Side-chain requirements for a nanobody against the toxin MqsR

The site considered here on MqsR, the toxin of a bacterial toxin-antitoxin system, posed a mixed chemical problem. A short helical segment and its flanking loops presented prolines and leucines on either side of an arginine, nearby strands added hydrophobic side chains, and an adjoining loop was strongly acidic. A binder had to cover nonpolar surface while accommodating charged groups that are costly to remove from water.

The target sequence was: MAAFNGATQAQVEDILKKIVDCIHRGNDHFIFLAQRDKNEATLLELGFRAADVRRIVEEELTYEDYYRGSNPNGSSNVPPRLLNSDMWEFGKVVTGNETMEVYIKFSFIEDNDGPFTCCVSFHKPDRTITYPLKAS

The starting binder, a nanobody of 120 residues, was: EVQLVESGGGVVQPGGSLRLSCAASGFTIGSYIMYWYRQAAGIERELIASIRTDGKTGYVDSVKGRFTISRDNSENTMYLQMNSLRAEDTGLYYCAALPARINPLYPDYWGQGTLVTVSS

The predicted pose of the binder on its target:
């Protein structure tokens, strides 16, 4: 089953605003999984730290970077809080020690404590990223 | 003091049903994300279901459609209804809660477990 990629500009802008709100609320509301092998390798190649990932998400990511989502997360291979979360996927050309396209995946959930986001992926894509909201 | 106590485990035949209970004390069950886990002998504990504070539920693929997580806030108790049980469902079933913020991705409070045996 193909992942959903039909979100509108308004829907993507809304989720990006909520993700940035999570960053502003601090580490109880925004986590980046820097220790995942692909993420770690990509950060080393770019010369990035976790703060650079947060800066790009907060300052550079726009609705044009949207790839797919939301899609439900039912995998047992994720940390338990991410079960039953909404996945949102993006692509972005970033520049550090070199320039590369990175695949960015968020898991988003809202509960009584407010919004929570985990940036699960920030690494070179395993497949071609498409940008349904980007002007051609 | 936070305490989680599971009950309702037992021996059932394949295709049978069981309902597990998780009674909570020391906190309000609806205030935290709650989980069911299971552990077969010699295997790591696996997450099987969650219920959010807003009542939304999630399941791993292996139990989806067969198991139902629910809660009763007036009894401060969470439940797991298990239908169409299979031999591979045999194991120790734990409830867990994510109330503390030590690690915001993983539950901090655990019960001691209740044993489910599905005899073939």
């Amino acid at each position: 089953m193909a992942a959903f990629n039909g979100a509108t500009q308004a829907q993507v802008e809304d989720i990006l605003k909520k993700i940035v709100d999570c960053i502003h609320r601090g580490n109880d509301h925004f986590i980046f999984l820097a220790q995942r092998d692909k993420n770690e390798a990509t950060l080393l190649e770019l010369g990035f730290r976790a703060a650079d990932v947060r800066r790009i998400v907060e300052e550079e990511l726009t609705y044009e970077d949207y790839y797919r989502g939301s899609n439900p997360n039912g995998s047992s291979n994720v940390p338990p809080r991410l079960l039953n979360s909404d996945m949102w996927e993006f692509g972005k050309v970033v520049t550090g020690n070199e320039t590369m396209e990175v695949y960015i995946k968020f898991s988003f959930i809202e509960d009584n404590d407010g919004p929570f986001t985990c940036c699960v992926s920030f690494h070179k894509p395993d497949r071609t990223i498409t940008y349904p909201l980007k002007a051609s | 003091e936070v305490q989680l106590v599971e009950s309702g485990g037992g021996v059932v035949q394949p295709g049978g049903s069981l309902r597990l209970s998780c009674a909570a004390s020391g906190f309000t069950i609806g205030s935290y994300i709650m989980y069911w886990y299971r552990q077969a002998a010699g295997i790591e504990r696996e997450l099987i279901a969650s219920i959010r504070t807003d009542g939304k539920t999630g399941y791993v693929d292996s139990v989806k459609g067969r198991f139902t997580i629910s809660r009763d806030n007036s009894e401060n108790t969470m439940y797991l209804q298990m239908n169409s049980l299979r031999a591979e469902d045999t194991g120790l079933y734990y409830c867990a809660a994510l109330p503390a913020r030590i690690n915001p991705l993983y539950p901090d409070y655990w019960g001691q477990g209740t044993l489910v045996t599905v005899s073939s």

Residues were numbered sequentially along each chain, without an antibody numbering scheme, and every swap was made in the binder. All structures and effects on binding were computed, and none was tested experimentally.

1. The binder was changed by Y35Q and P107M, and predicted binding was greatly impaired. Tyr35 in CDR1 and Pro107 in CDR3 had both rested against target Pro80, whereas the variant could not be placed reliably. Replacing rings with flexible chains may have dismantled a shaped seat for that proline, although neither swap could be blamed separately.

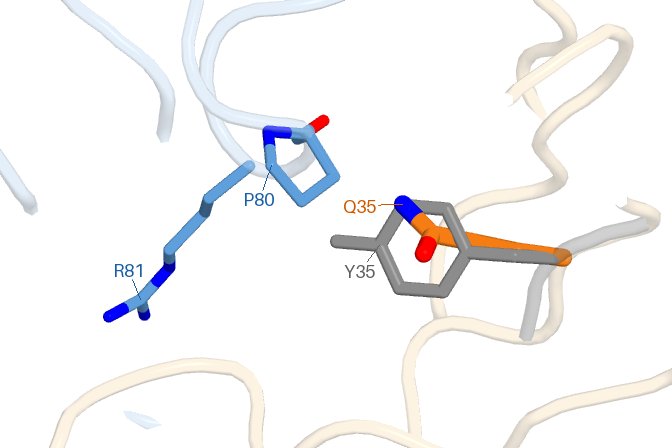
Y35Q near target Pro80 and Arg81, with the variant laid onto the earlier pose, the old side chain gray, the new one orange and target residues blue. In every panel, a dashed line is a polar contact in that particular model; the text counts only contacts that most of the models share.

2. The CDR3 swaps A100P and Y106D amounted to a downgrade in modelled binding. Ala100 had made no steady contact, but Tyr106 had lain against target Pro79 and Pro80. The variant's position was uncertain. A carboxylate would suit those nonpolar rings poorly, though the new proline might also have strained the loop.

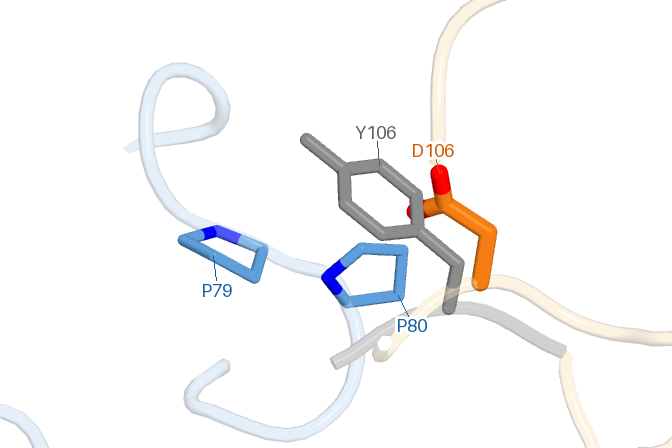
Y106D beside target Pro79 and Pro80.

3. The predicted affinity conferred by G30A and L98F trailed that of the starting design. Gly30 in CDR1 had only grazed target Asn112, while Leu98 in CDR3 had leaned on target Arg81. No dependable arrangement emerged for the variant. Crowding by the larger phenylalanine was plausible, but so was a cost from losing glycine's backbone freedom.

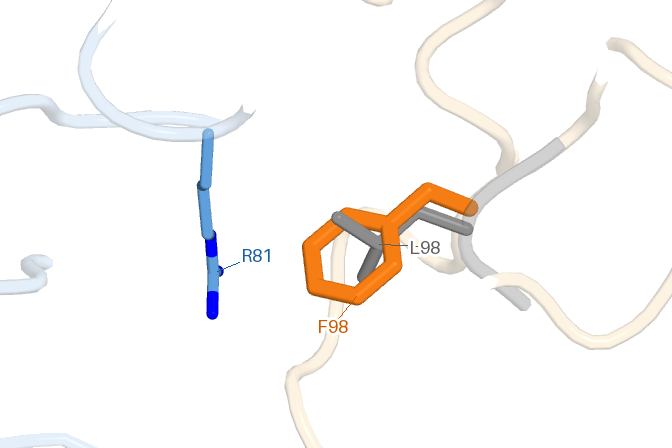
L98F near target Arg81, with the variant laid onto the earlier pose.

4. The binder carrying S50Y and Y106F fell far short of the starting design in predicted binding. Ser50 in CDR2 had sat at the edge of target Leu83, and Tyr106 had covered target Pro79 and Pro80; the new contacts could not be assigned. Since phenylalanine preserved the aromatic ring, added bulk at position 50 was a reasonable suspect, but a role for the lost Tyr106 hydroxyl was not excluded.

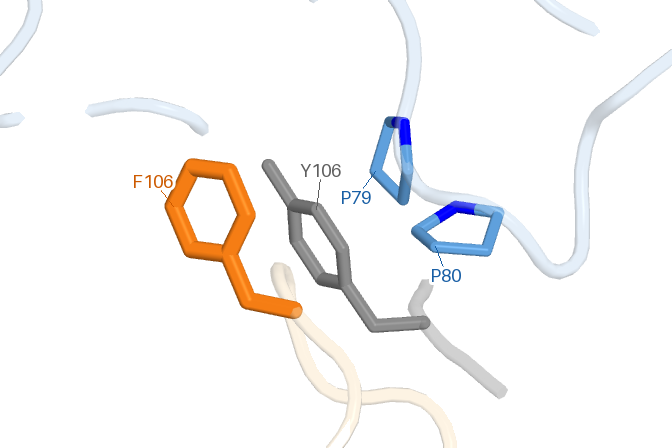
Y106F beside target Pro79 and Pro80.

5. Upon R101G, the complex was predicted to form less readily. Arg101 in CDR3 had lain against target Asp113 and formed a salt bridge with it, and the glycine variant had no well-defined placement. The swap removed a charge complementary to the acidic loop and probably loosened CDR3, either of which could have mattered.

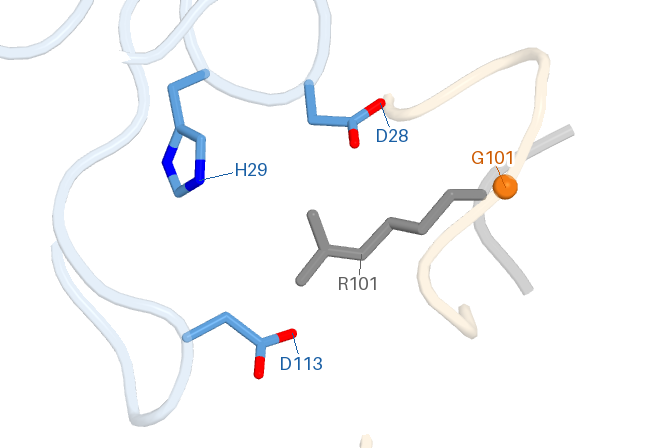
R101G with target Asp28, His29 and Asp113, the variant laid onto the earlier pose.

6. The swap D54N was made in CDR2, and enhanced binding was predicted. Asp54 had lightly touched target Glu110, and Asn54 brushed both Glu110 and Asn112. Such marginal contacts suggested an electrostatic explanation, since the amide kept nearly the same shape while removing a negative charge beside an acidic stretch. This variant became the best design so far.

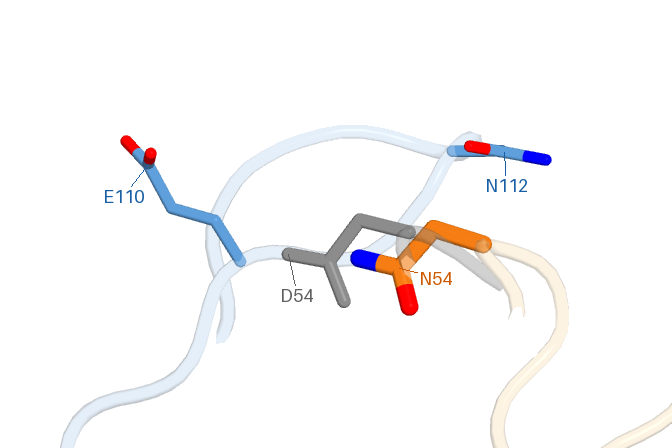
D54N near target Glu110 and Asn112.

7. G58F, also in CDR2, was an essentially neutral swap for predicted binding. Gly58 had scarcely reached target Leu83 and Asn84, whereas Phe58 settled against both, and binder Thr53 gained a hydrogen bond to the target Asn112 backbone. However, framework residues Leu47 and Val60 lost their respective contacts with target Pro80 and Ser76. The gains and losses apparently cancelled, and Gly58 was retained.

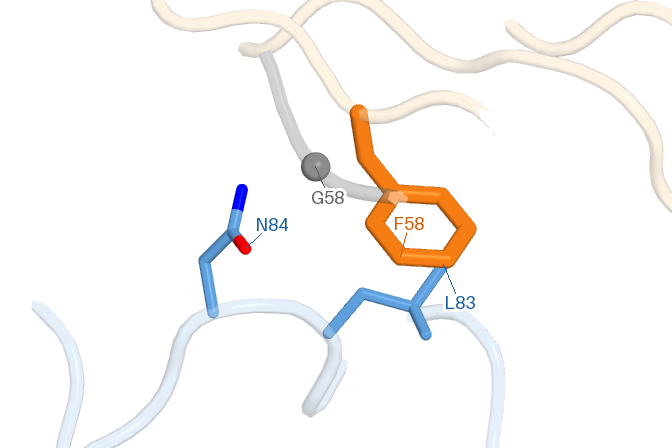
G58F beside target Leu83 and Asn84.

8. The computed affinity conferred by I29L and A100V exceeded that of the best design so far. Position 29 in CDR1 made no steady target contact in either form, while Val100 came just within reach of target Arg81. Binder Thr53 gained hydrogen bonds to target Asp111. Binder Arg52 exchanged a hydrogen bond to the target Arg81 backbone for one to that of Asn84, and lost its salt bridge with Asp111. The loops may have settled differently, but neither swap could be credited alone, and both were carried forward.

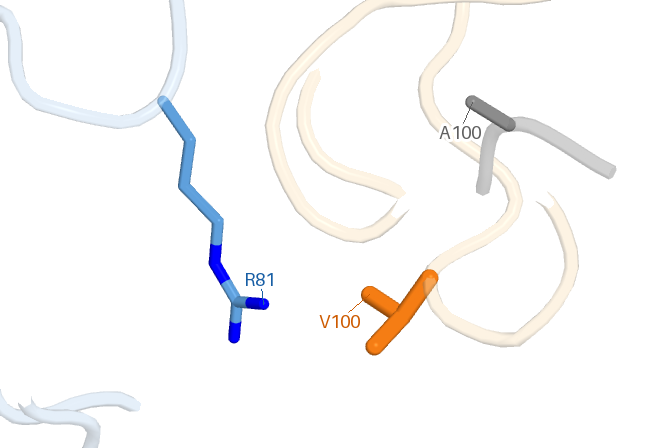
A100V near target Arg81, with the old binder laid onto the new pose.

9. With Y59G and Y106I, the binder greatly underperformed the best design so far in modelled binding. Tyr59 in CDR2 had skimmed target Leu83, and Tyr106 had covered the target's proline pair. No trustworthy geometry was obtained afterwards. Branched isoleucine may have been a poor substitute for a flat ring, and glycine may have weakened the support around CDR2.

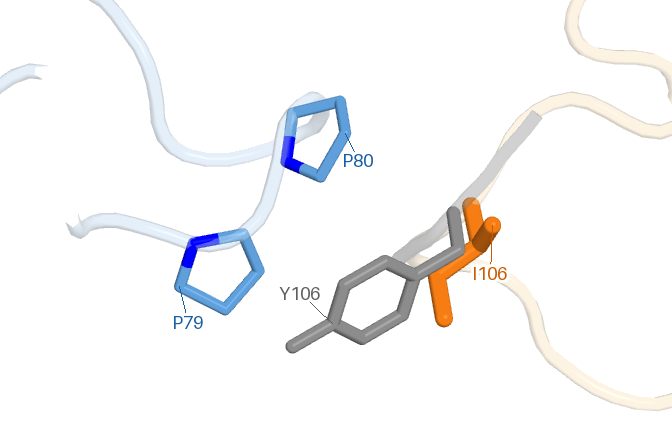
Y106I beside target Pro79 and Pro80.

10. After L105V in CDR3, the complex was expected to form far less readily. Leu105 had nestled among target Pro79, Leu82 and Phe116, with a hydrogen bond joining its backbone to that of target Arg81. The valine variant could not be positioned with confidence. Valine is shorter and branches next to the backbone, so it may have disturbed both the fit and the main-chain pairing.

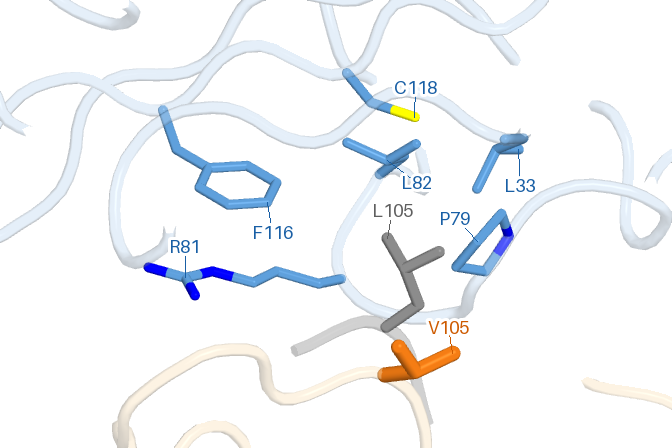
L105V among target Leu33, Pro79, Arg81, Leu82, Phe116 and Cys118.

11. The binder was changed by P99N in CDR3, and a large enhancement of predicted binding followed. Neither Pro99 nor Asn99 touched the target steadily, so the contacts did not explain the result. Releasing proline's backbone constraint may have let neighboring residues sit more comfortably. Asn99 joined Leu29, Asn54 and Val100 in the best design so far.

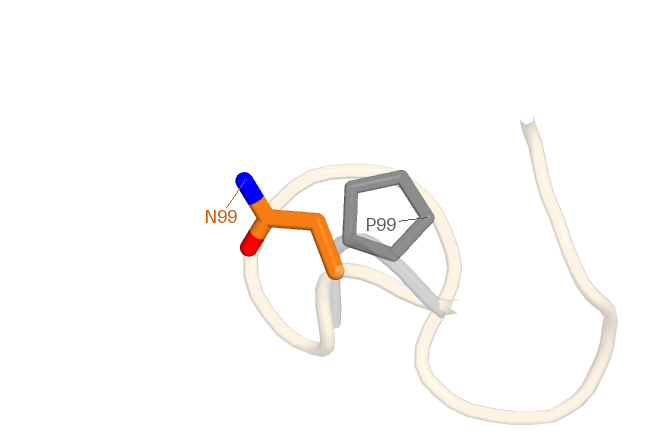
P99N, with no target residue close enough to be drawn.

12. Together, Y59T and P107M were a severe downgrade to computed binding. Tyr59 had made only glancing contact with target Gly74 and Leu83, while Pro107 had sat against target Pro80. The variant's binding mode was unresolved. Both variants containing Met107 had now fared very poorly, which hinted at a need for the rigid proline, although each had included another swap.

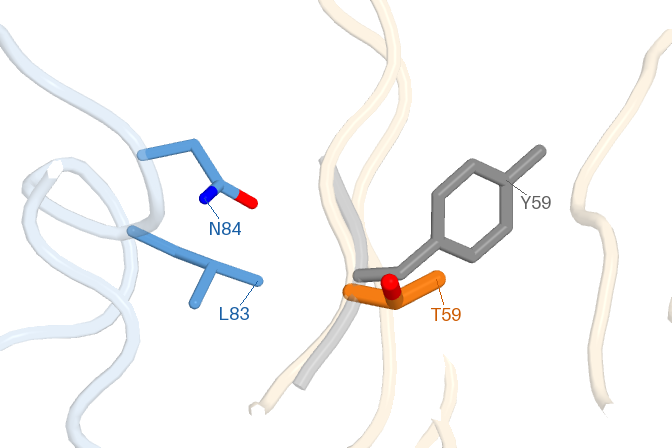
Y59T near target Leu83 and Asn84.

13. The affinity predicted for P104S lay far below that of the best design so far. Pro104 in CDR3 had pressed against target Ile31 and Phe116. Ser104 kept the backbone hydrogen bond to target Arg81 but lost this nonpolar contact, probably because a small hydroxyl side chain could not stand in for the ring. Contacts also shifted elsewhere, with binder Asn103 reaching target Ile31 and binder Ile33 leaving target Arg81.

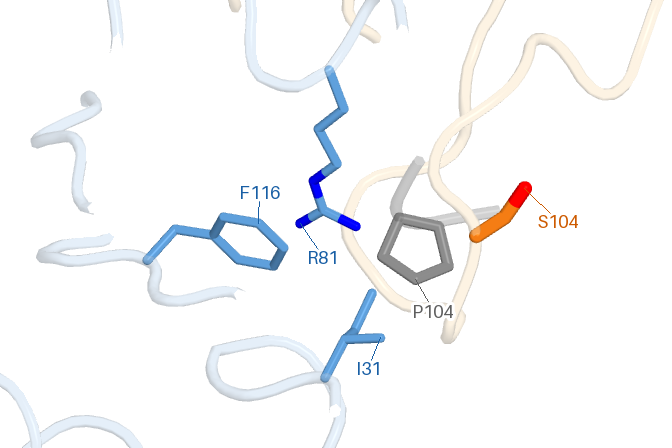
P104S with target Ile31, Arg81 and Phe116.

14. The binder carrying L105A underperformed the best design so far in predicted binding. Ala105 still met target Pro79 and Phe116 and kept the backbone pairing with Arg81, but no longer rested against that arginine, and polar contacts around CDR2 rearranged. Reduced nonpolar bulk was a likely cost. The penalty was milder than for valine, suggesting that branching mattered as well as size, although only the alanine variant contained Asn99.

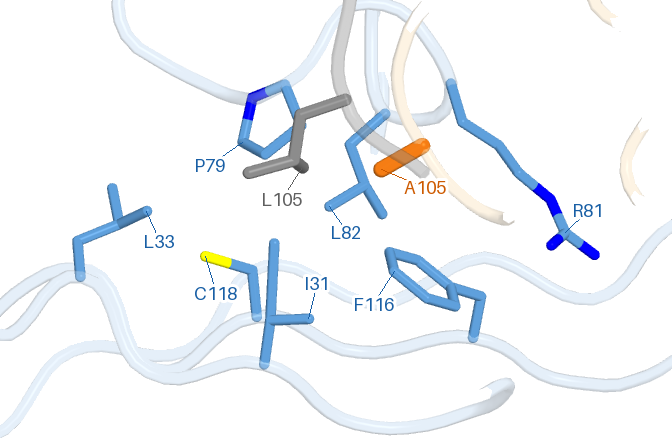
L105A among target Ile31, Leu33, Pro79, Arg81, Leu82, Phe116 and Cys118.

15. Upon N54F and P104T, the modelled complex formed much less readily. In the best design so far, Asn54 had hydrogen-bonded to the target Glu110 backbone and, through its own backbone, to target Asp111. Phe54 lost these bonds and lay against target Asn112 and Asp113. Thr104, like serine, kept the backbone bond to target Arg81 but gave up Ile31 and Phe116. That shared loss might have sufficed, leaving the contribution of Phe54 uncertain.

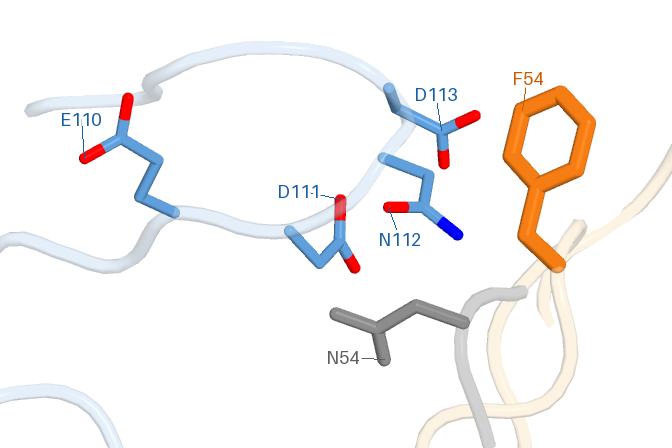
N54F beside target Glu110, Asp111, Asn112 and Asp113.

16. The swap Y106M was made alone, and predicted binding was impaired. Met106 contacted target Pro79 and Pro80 as tyrosine had, while binder Arg52 lost a hydrogen bond to the target Leu83 backbone. Aromatic faces interact favorably with proline rings, and a flexible thioether chain probably reproduced that interaction only in part.

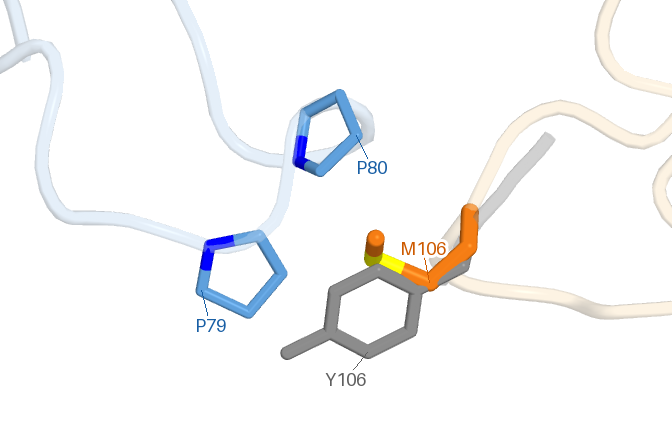
Y106M beside target Pro79 and Pro80.

17. N54D, which restored the starting residue, was a downgrade to expected binding. Asp54 lost the hydrogen bonds made by asparagine and only skirted target Glu110, Asp111 and Asn112, while binder Thr53 lost its bonds to Asp111. New contacts from binder Val100 to target Asp113 and from binder Leu105 to target Ile31 did not compensate. The result agreed with variant 6 and supported the inference of charge repulsion, and Asn54 was retained.

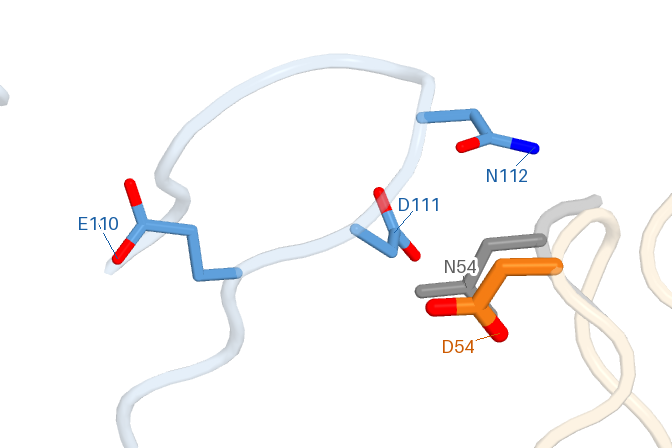
N54D near target Glu110, Asp111 and Asn112.

The best design overall was variant 11, which carried I29L, D54N, P99N and A100V. It ranked far above the start in predicted binding, and its interface was modelled with confidence.

Its sequence was: EVQLVESGGGVVQPGGSLRLSCAASGFTLGSYIMYWYRQAAGIERELIASIRTNGKTGYVDSVKGRFTISRDNSENTMYLQMNSLRAEDTGLYYCAALNVRINPLYPDYWGQGTLVTVSS

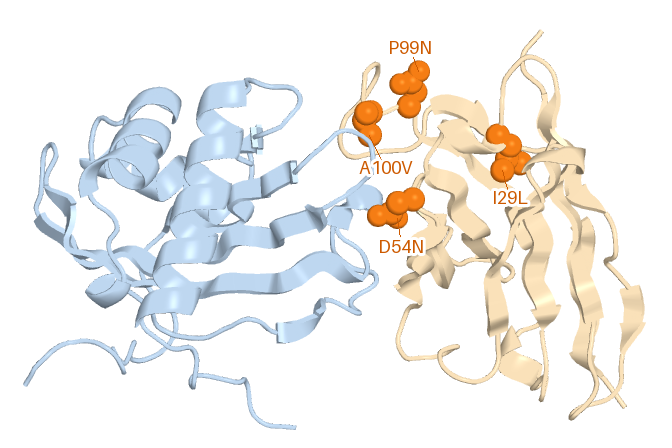
The whole final complex, with the target pale blue, the binder pale orange and side chains that differ from the start as orange spheres.

Taken together, the predictions favored a binder that enclosed target Pro79, Pro80 and Arg81 with closely fitted, largely nonpolar side chains. In CDR3, single swaps supported proline at 104 against target Ile31 and Phe116, leucine at 105 with its backbone paired to target Arg81, and tyrosine at 106 over the proline pair. Binder Tyr35 and Pro107 flanked target Pro80 and binder Leu98 met target Arg81, though these were varied only in paired swaps.

At the acidic loop, the predictions favored neutral hydrogen bonding from binder Thr53 and Asn54. Arginine was preferred to glycine at 101 in the starting design, although its salt bridge was absent from the final interface, and asparagine was strongly preferred to proline at 99 without steady target contact. The choices they disfavored were a negative charge at 54, small polar residues at 104, shorter side chains at 105 and loss of the aromatic ring at 106.